# Mutations at the interface between a nanobody and a Chloroflexota protein

The starting design is a 118-residue nanobody that meets its target mainly through CDR3. The target is a mycothiol-dependent maleylpyruvate isomerase metal-binding domain-containing protein from Chloroflexota, possibly a single domain of it. All structures and changes in binding are computed, and none is confirmed by measurement. Numbering is sequential along each chain, without an antibody scheme.

Target: MLPPFCGKRLNHARPRRPDDDWCTAGVCGYWSVREIVAHLASFEYALVDALGVARGSPVGPHLADLLRDGQAYNDAQVRARLGLSPAEALAEYQAVHAQTMELAAALPASLFYNTGFLLAYGSEYDLEDFIAYTFYGHKREHAAQIMVFRDAIRR

Starting nanobody: QVQLVEYGGGSVQAGGYLRLSCVASGSVSSIFSTGWYRQAPGKERELVASIFSSGLLIYADSVKGRFTISRDNAKNTVYLQMNSLKPEDTAVYYCAATLRRRLWMNYWGQGTQVTVSS

Computed backbone of the complex, before any changes:
């Protein structure tokens, strides 16, 4: 999963070889590692909402905003977390990820395969499809961007 | 990958009309939504209207009743009909698409200028 069109979406191209801390911009477009982690945490909240929909809950606010305009969702969620230290951002991600794992483990297996569980996403798609595309592949792409950054600063 | 090209921008008098076109190419069958955004000088980019693959339409309050978004799937084209134009509609208008497998990012066109003079 590429972040919101890294580099091309933002006209702010900072030098790509700063110090190797989490606050160095330009790992993905304008975003630093801290901002990527904040972004991933926001997607874990959207996954909490999707797991709720699979059990019959209404669409929660994170999922609703993501479906409405994913780029605006990214920008708002990262902006809301700019005051967090790297440790705080990682801790938030880890906490909400633990919550998604608990909810997924508790979800009856059959509910992963109900096509049309989220009609706004599409009547032919089930929860497993949605997770595979929006969360699993998404995390792999960001992990790769962080690795390229770390290689560039010779860590 | 999707490429988007906007057409139909230009200058018009207040009260007039324009129709913008957004032609998509590439992985067009994967498009989840297509939207029009605008950015006036010194302002943040804002959503104007969106059309979703489901047929759902969303409009900004500032354009409801004046603008209409529509889609021609055979031409892979999304239109924005802009009626009753006002000087405050002056902006660069961008087409953006979101793919179903990449909901977190938009693919953007280069933009087309709309100027509404009084």
């Amino acid at each position: 999963m590429l972040p919101p069109f890294c580099g091309k979406r933002l006209n702010h191209a900072r030098p790509r070889r700063p110090d190797d801390d989490w606050c160095t911009a330009g790992v993905c477009g304008y975003w630093s590692v801290r901002e990527i982690v904040a972004h991933l945490a926001s997607f874990e909240y959207a996954l909490v909402d999707a797991l709720g929909v699979a059990r019959g809950s209404p669409v929660g606010p994170h999922l609703a905003d993501l479906l409405r305009d994913g780029q605006a969702y990214n920008d708002a969620q990262v902006r809301a977390r700019l005051g967090l230290s790297p440790a705080e951002a990682l801790a938030e991600y880890q906490a909400v990820h633990a919550q998604t794992m608990e909810l997924a483990a508790a979800l009856p297996a059959s509910l992963f395969y109900n096509t049309g569980f989220l009609l706004a996403y599409g009547s032919e798609y089930d929860l497993e499809d949605f997770i595979a595309y929006t969360f699993y592949g998404h995390k792999r792409e960001h992990a790769a961007q962080i690795m390229v950054f770390r290689d560039a600063i010779r860590r | 990958q999707v490429q988007l090209v906007e057409y139909g921008g230009g200058s018009v008098q207040a009260g007039g009309y324009l129709r913008l076109s957004c032609v998509a190419s590439g992985s067009v069958s994967s498009i989840f939504s297509t939207g029009w955004y605008r950015q006036a000088p010194g302002k943040e980019r804002e959503l104007v209207a969106s059309i979703f693959s489901s047929g759902l339409l969303i409009y900004a309050d500032s354009v409801k009743g004046r603008f209409t978004i529509s889609r021609d799937n055979a031409k892979n084209t999304v239109y924005l009909q802009m009626n009753s134009l006002k000087p405050e509609d002056t902006a660069v208008y961008y087409c953006a698409a979101t793919l179903r497998r990449r909901l977190w990012m938009n693919y953007w066109g280069q933009g087309t200028q709309v100027t509404v003079s009084s």

In CDR3, Leu103 rests on target Tyr121 and Phe130, Trp104 lies against target Phe43, Thr134 and His138, and Arg102 forms a salt bridge with target Glu141. Phe32 in CDR1 covers target Leu67, Ala120 and Tyr121, while Phe52 and Ile58 in CDR2 meet target Arg68. Framework residues Tyr37 and Trp108 hydrogen-bond to target Asp69 and Gln71, respectively. This design is the first running best.

## Trial 1: Phe32 to Leu, Leu103 to Asn, Asn106 to His

These CDR1 and CDR3 mutations reduce predicted binding. The pose shifts: Leu32 retains only target Tyr121, and Asn103 leaves the target's Tyr121 and Phe130 for His138. His106 adds a hydrogen bond to target Asp69, which may not repay the lost hydrophobic packing. The starting design stays.

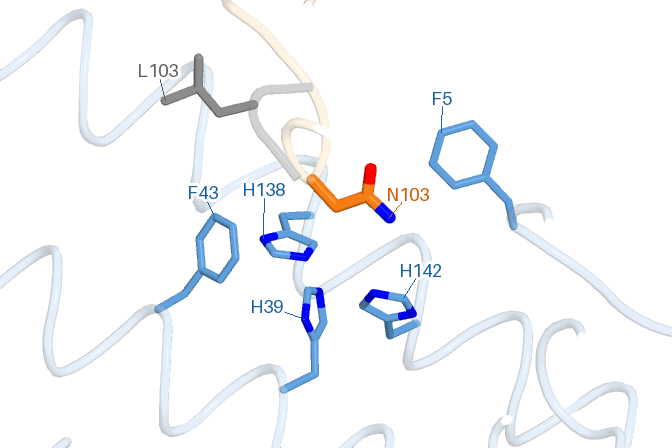
Leu103 to Asn near target Phe43 and His138, with the old side chain overlaid in gray, the new one orange and target residues blue. Only one of the repeated predictions is pictured each time, with dashes for its possible hydrogen bonds; the description keeps to bonds found in a majority of the models.

## Trial 2: Arg101 to Phe, Arg102 to Gln, Trp104 to Asp, Asn106 to Leu

With CDR3 altered this way, predicted affinity is far lower, and the variant is dropped. No reliable pose emerges. Plausibly, Gln102 cannot replace the salt bridge to target Glu141, and small, charged Asp104 cannot replace tryptophan's broad ring against target Phe43.

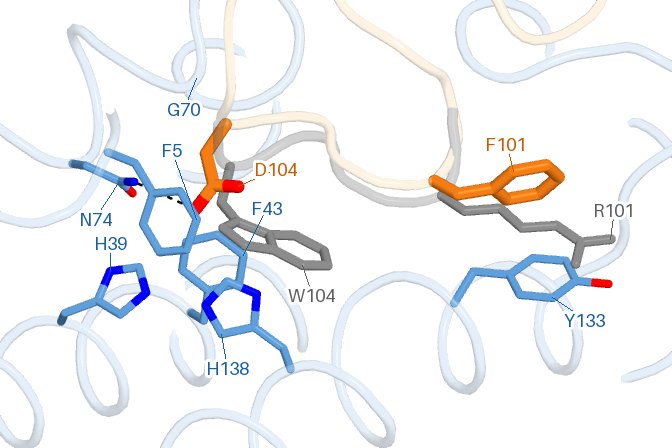
Trp104 to Asp and Arg101 to Phe, with target Phe43, Tyr133 and His138.

## Trial 3: Phe52 to Leu, Arg101 to Tyr, Leu103 to Tyr

This CDR2 and CDR3 variant is expected to be a stronger binder, and becomes the running best. Tyr103 spreads across target Leu66, Leu67 and Tyr121 and hydrogen-bonds to target Thr134, suggesting that a ring with a polar tip suits this spot. Leu52 trades target Arg68 for Ala120, which binder Ser54 now also contacts. Tyr101 only grazes target Tyr133, to which arginine was hydrogen-bonded.

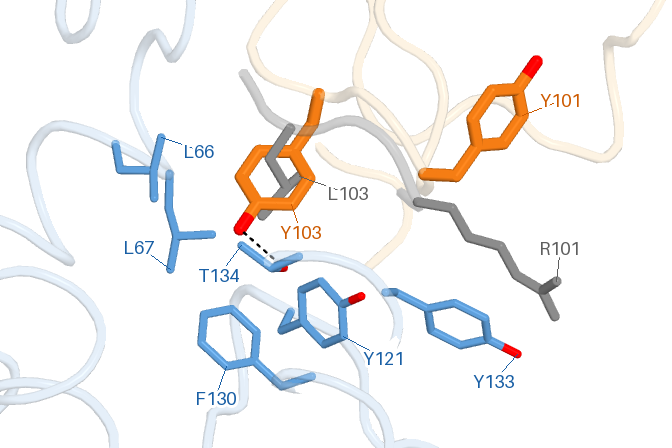
Leu103 to Tyr and Arg101 to Tyr, with target Leu67, Tyr121, Tyr133 and Thr134.

## Trial 4: Arg102 to Phe, Tyr103 to Trp, Asn106 to Val

The predicted effect of these CDR3 mutations is strongly negative, so the running best stands. The pose is uncertain, but Phe102 has no charge to pair with target Glu141, and Trp103 lacks the hydroxyl suited to target Thr134.

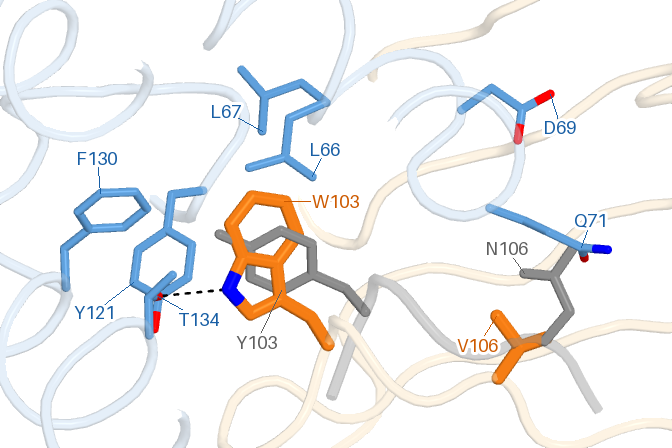
Tyr103 to Trp and Asn106 to Val, with target Gln71, Tyr121 and Thr134.

## Trial 5: Ser54 to Asn, Tyr59 to Lys, Tyr101 to Asp

Predicted binding is greatly reduced by these CDR2 and CDR3 mutations, which are discarded. Asn54 hydrogen-bonds to the target backbone at Leu119 instead of Ala120, Lys59 loses a faint contact with target Arg68, and Asp101 still just brushes target Tyr133. Such small changes do not explain the loss, although repulsion from target Asp129 might contribute.

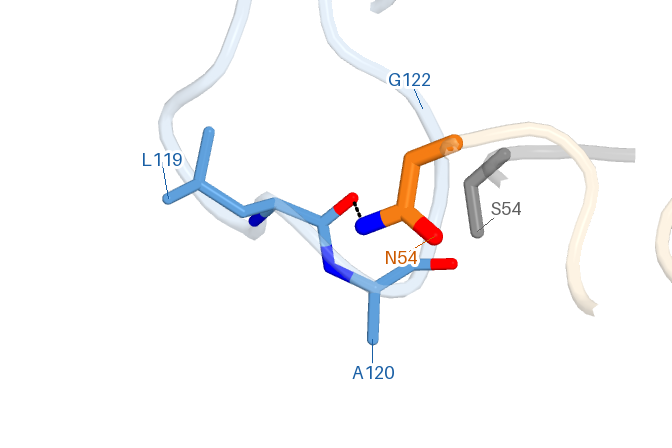
Ser54 to Asn beside target Leu119, Ala120 and Gly122.

## Trial 6: Leu56 to Val, Arg100 to Trp, Tyr101 to Asp

This CDR2 and CDR3 combination is expected to be a much weaker binder and is not kept. It cannot be placed reliably. Tryptophan may be unable to reproduce Arg100's hydrogen bonds to target Tyr121 and Tyr125, and shorter Val56 may miss target Ala120.

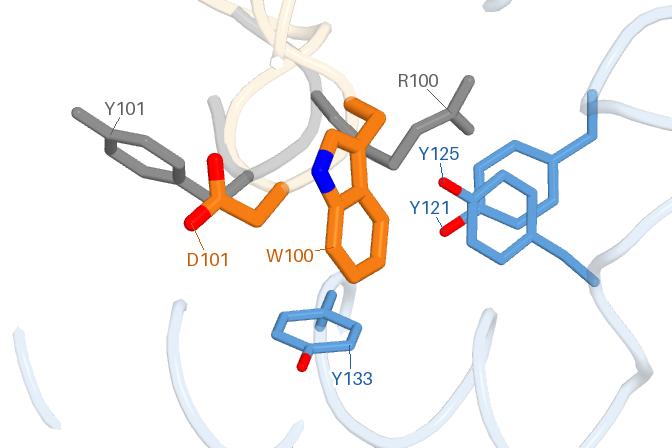
Arg100 to Trp and Tyr101 to Asp, with target Tyr121, Tyr125 and Tyr133.

## Trial 7: Phe32 to Val, Leu52 to Val, Arg100 to Val, Tyr103 to Trp

With all three CDRs mutated, predicted affinity is much lower, and the running best is retained. The model settles on no pose. The valines shorten side chains that reached target Leu67, Ala120 and Tyr125, while Trp103 may be too bulky.

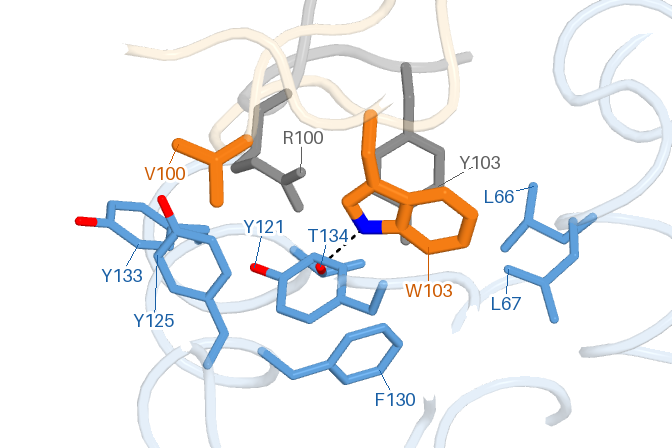
Tyr103 to Trp and Arg100 to Val, with target Tyr121, Tyr125 and Phe130.

## Trial 8: Leu56 to Asn, Tyr101 to Val, Tyr103 to Arg, Asn106 to Gly

These CDR2 and CDR3 mutations sharply reduce predicted binding and are set aside. Without a dependable pose, one can only infer that Arg103 brings an unwelcome charge to the target's Leu66 and Leu67, and that Gly106 forfeits packing against target Gln71.

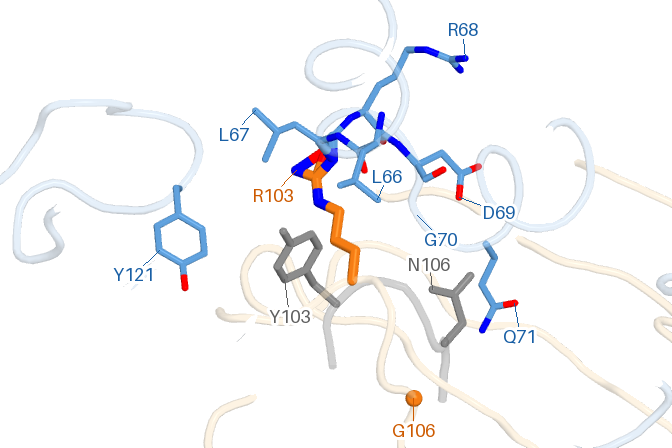
Tyr103 to Arg and Asn106 to Gly, with target Leu66, Leu67 and Gln71.

## Trial 9: Leu52 to Ile, Ile58 to Leu, Tyr101 to Phe

For these conservative CDR2 and CDR3 mutations, the predicted effect is strongly negative, and none is carried forward. The pose becomes unreliable. The earlier contacts, with target Ala120, Arg68 and Tyr133, offer no clear explanation.

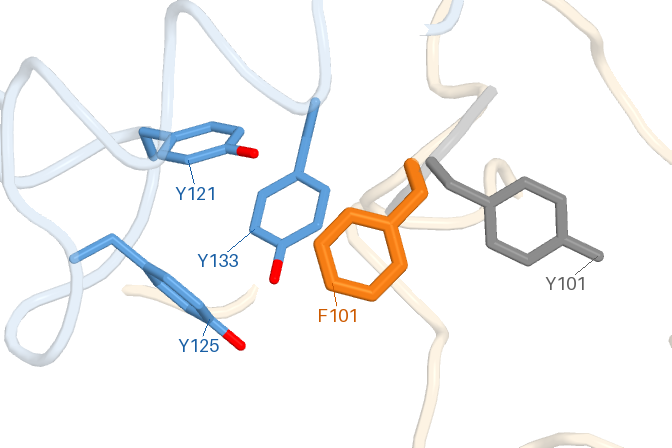
Tyr101 to Phe near target Tyr121, Tyr125 and Tyr133.

## Trial 10: Arg100 to Lys, Tyr101 to Arg, Tyr103 to Leu, Asn106 to Thr

Predicted binding is improved by these CDR3 mutations, giving a new running best. Lys100 forms a salt bridge with target Glu124, and the restored Arg101 forms another with target Asp129. Leu103 returns to target Tyr121 and Phe130, and Thr106 hydrogen-bonds to target Gln71. Charge pairing probably outweighs the contacts CDR2 loses with target Ala120, though no mutation is tested alone.

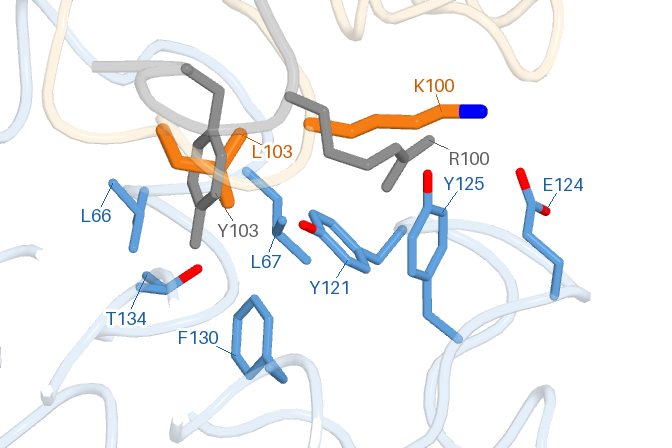
Tyr103 to Leu and Arg100 to Lys, with target Tyr121, Glu124 and Phe130.

## Trial 11: Thr34 to Val, Leu56 to Ile, Leu57 to Thr, Thr98 to Ser

Mutated in all three CDRs, this variant is expected to be a far weaker binder and is dropped. Its placement is uncertain. None of the original residues contacts the target steadily, so any cause may be indirect, perhaps altered loop shape.

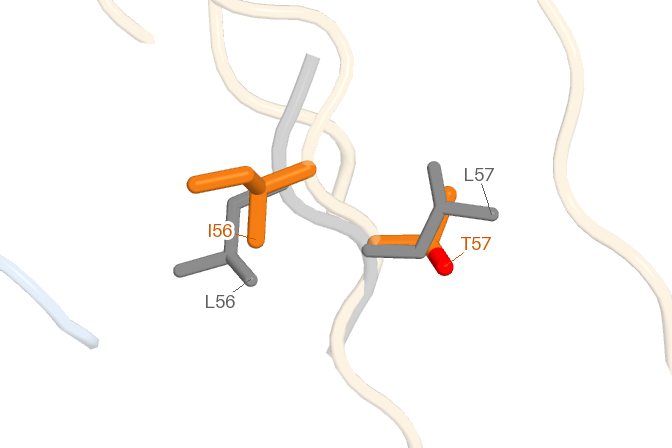
Leu56 to Ile and Leu57 to Thr, overlaid on the earlier pose, with no target residue close enough to draw.

## Trial 12: Val28 to Thr, Leu52 to Phe

Predicted affinity is higher with this CDR1 and CDR2 pair, which enters the running best. Phe52 lies against target Arg68, which leucine scarcely reached, though Thr106 loses its hydrogen bond to target Gln71. A ring against arginine is a plausible gain, but Thr28, despite making no steady contact, may also contribute.

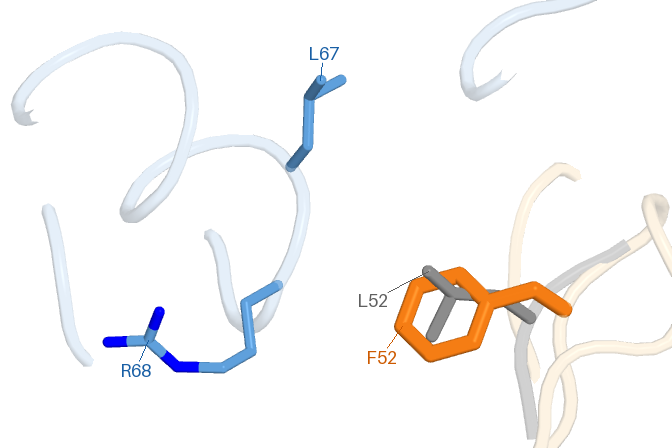
Leu52 to Phe beside target Leu67 and Arg68.

## Trial 13: Phe32 to Tyr, Phe52 to Lys, Arg101 to Asn

These mutations, one per CDR, have a negative predicted effect and are not retained. Tyr32 and Lys52 gain hydrogen bonds to the target backbone around Leu67. However, Asn101 loses the salt bridge to target Asp129, and Lys52 sets a like charge beside target Arg68, either of which could offset those gains.

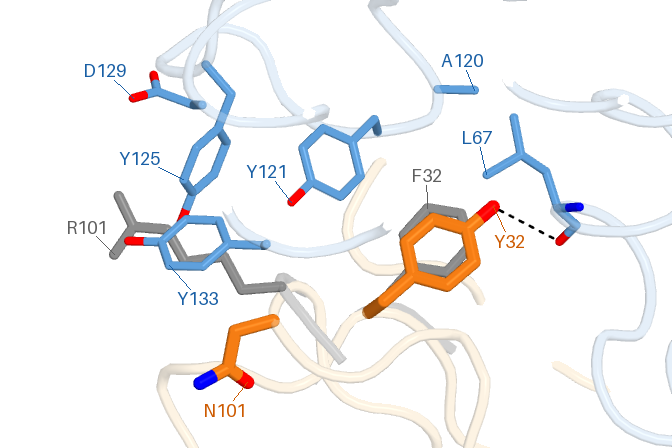
Phe32 to Tyr and Arg101 to Asn, with target Leu67, Asp129 and Tyr133.

## Trial 14: Phe32 to Met, Arg102 to Lys

This CDR1 and CDR3 pair lowers predicted affinity, leaving the running best in place. Met32 keeps target Leu67 and Tyr121 and adds Ala120, but Lys102 hardly reaches target Glu141, and binder Phe52 leaves target Arg68. The salt bridge may need arginine's longer, forked side chain.

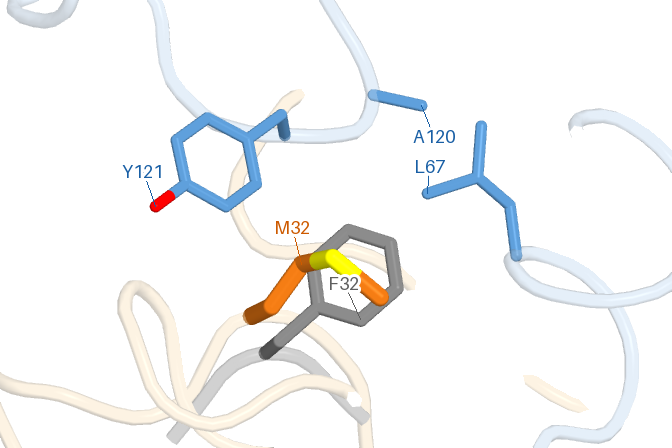
Phe32 to Met, with target Leu67, Ala120 and Tyr121.

## Trial 15: Phe52 to Leu, Ser53 to Tyr, Arg101 to Lys, Leu103 to Asp

Predicted binding is greatly reduced by these CDR2 and CDR3 mutations, which are discarded. No trustworthy pose results. Asp103 would bring charge against target Tyr121 and Phe130, and Tyr53 may crowd a spot where serine just reached target Tyr121.

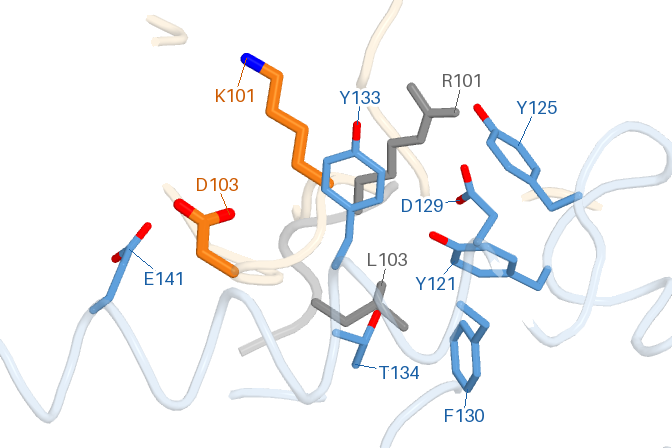
Leu103 to Asp and Arg101 to Lys, overlaid on the earlier pose, with target Tyr121, Asp129 and Phe130.

## What the target wants from a binder

The best design overall comes from trial 12, with a confidently modelled interface and far higher predicted affinity than the start. Its net mutations are Val28 to Thr, Arg100 to Lys and Asn106 to Thr.

Final nanobody: QVQLVEYGGGSVQAGGYLRLSCVASGSTSSIFSTGWYRQAPGKERELVASIFSSGLLIYADSVKGRFTISRDNAKNTVYLQMNSLKPEDTAVYYCAATLKRRLWMTYWGQGTQVTVSS

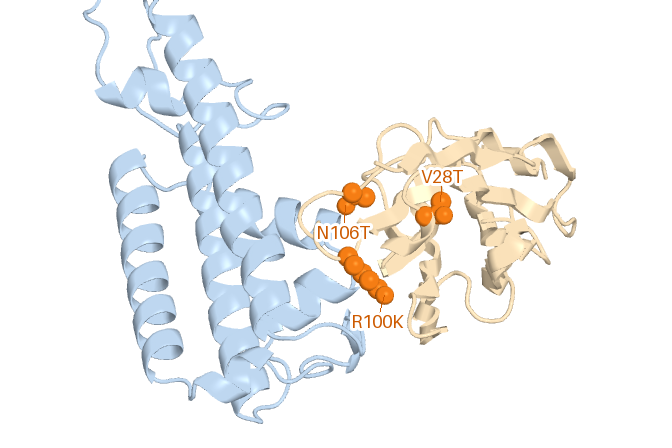
The final complex, with the target pale blue, the binder pale orange and side chains that differ from the start as orange spheres.

Because mutations come in groups, individual preferences remain inferences. The predictions favor a basic stretch in CDR3, with Lys100, Arg101 and Arg102 facing target Glu124, Asp129 and Glu141, respectively. Beside it they favor leucine or tyrosine at binder position 103 against target Tyr121, and Trp104 against target Phe43 and His138.

Around this core, they favor Phe32 over target Leu67 and Tyr121, Phe52 and Ile58 on target Arg68, Tyr37 hydrogen-bonded to target Asp69, and Thr106 and Trp108 against target Gln71. They disfavor variants that replace Arg102, put aspartate at 101 or 104, or put a charged residue or tryptophan at 103. They also argue against assuming that conservative mutations in the loops are harmless.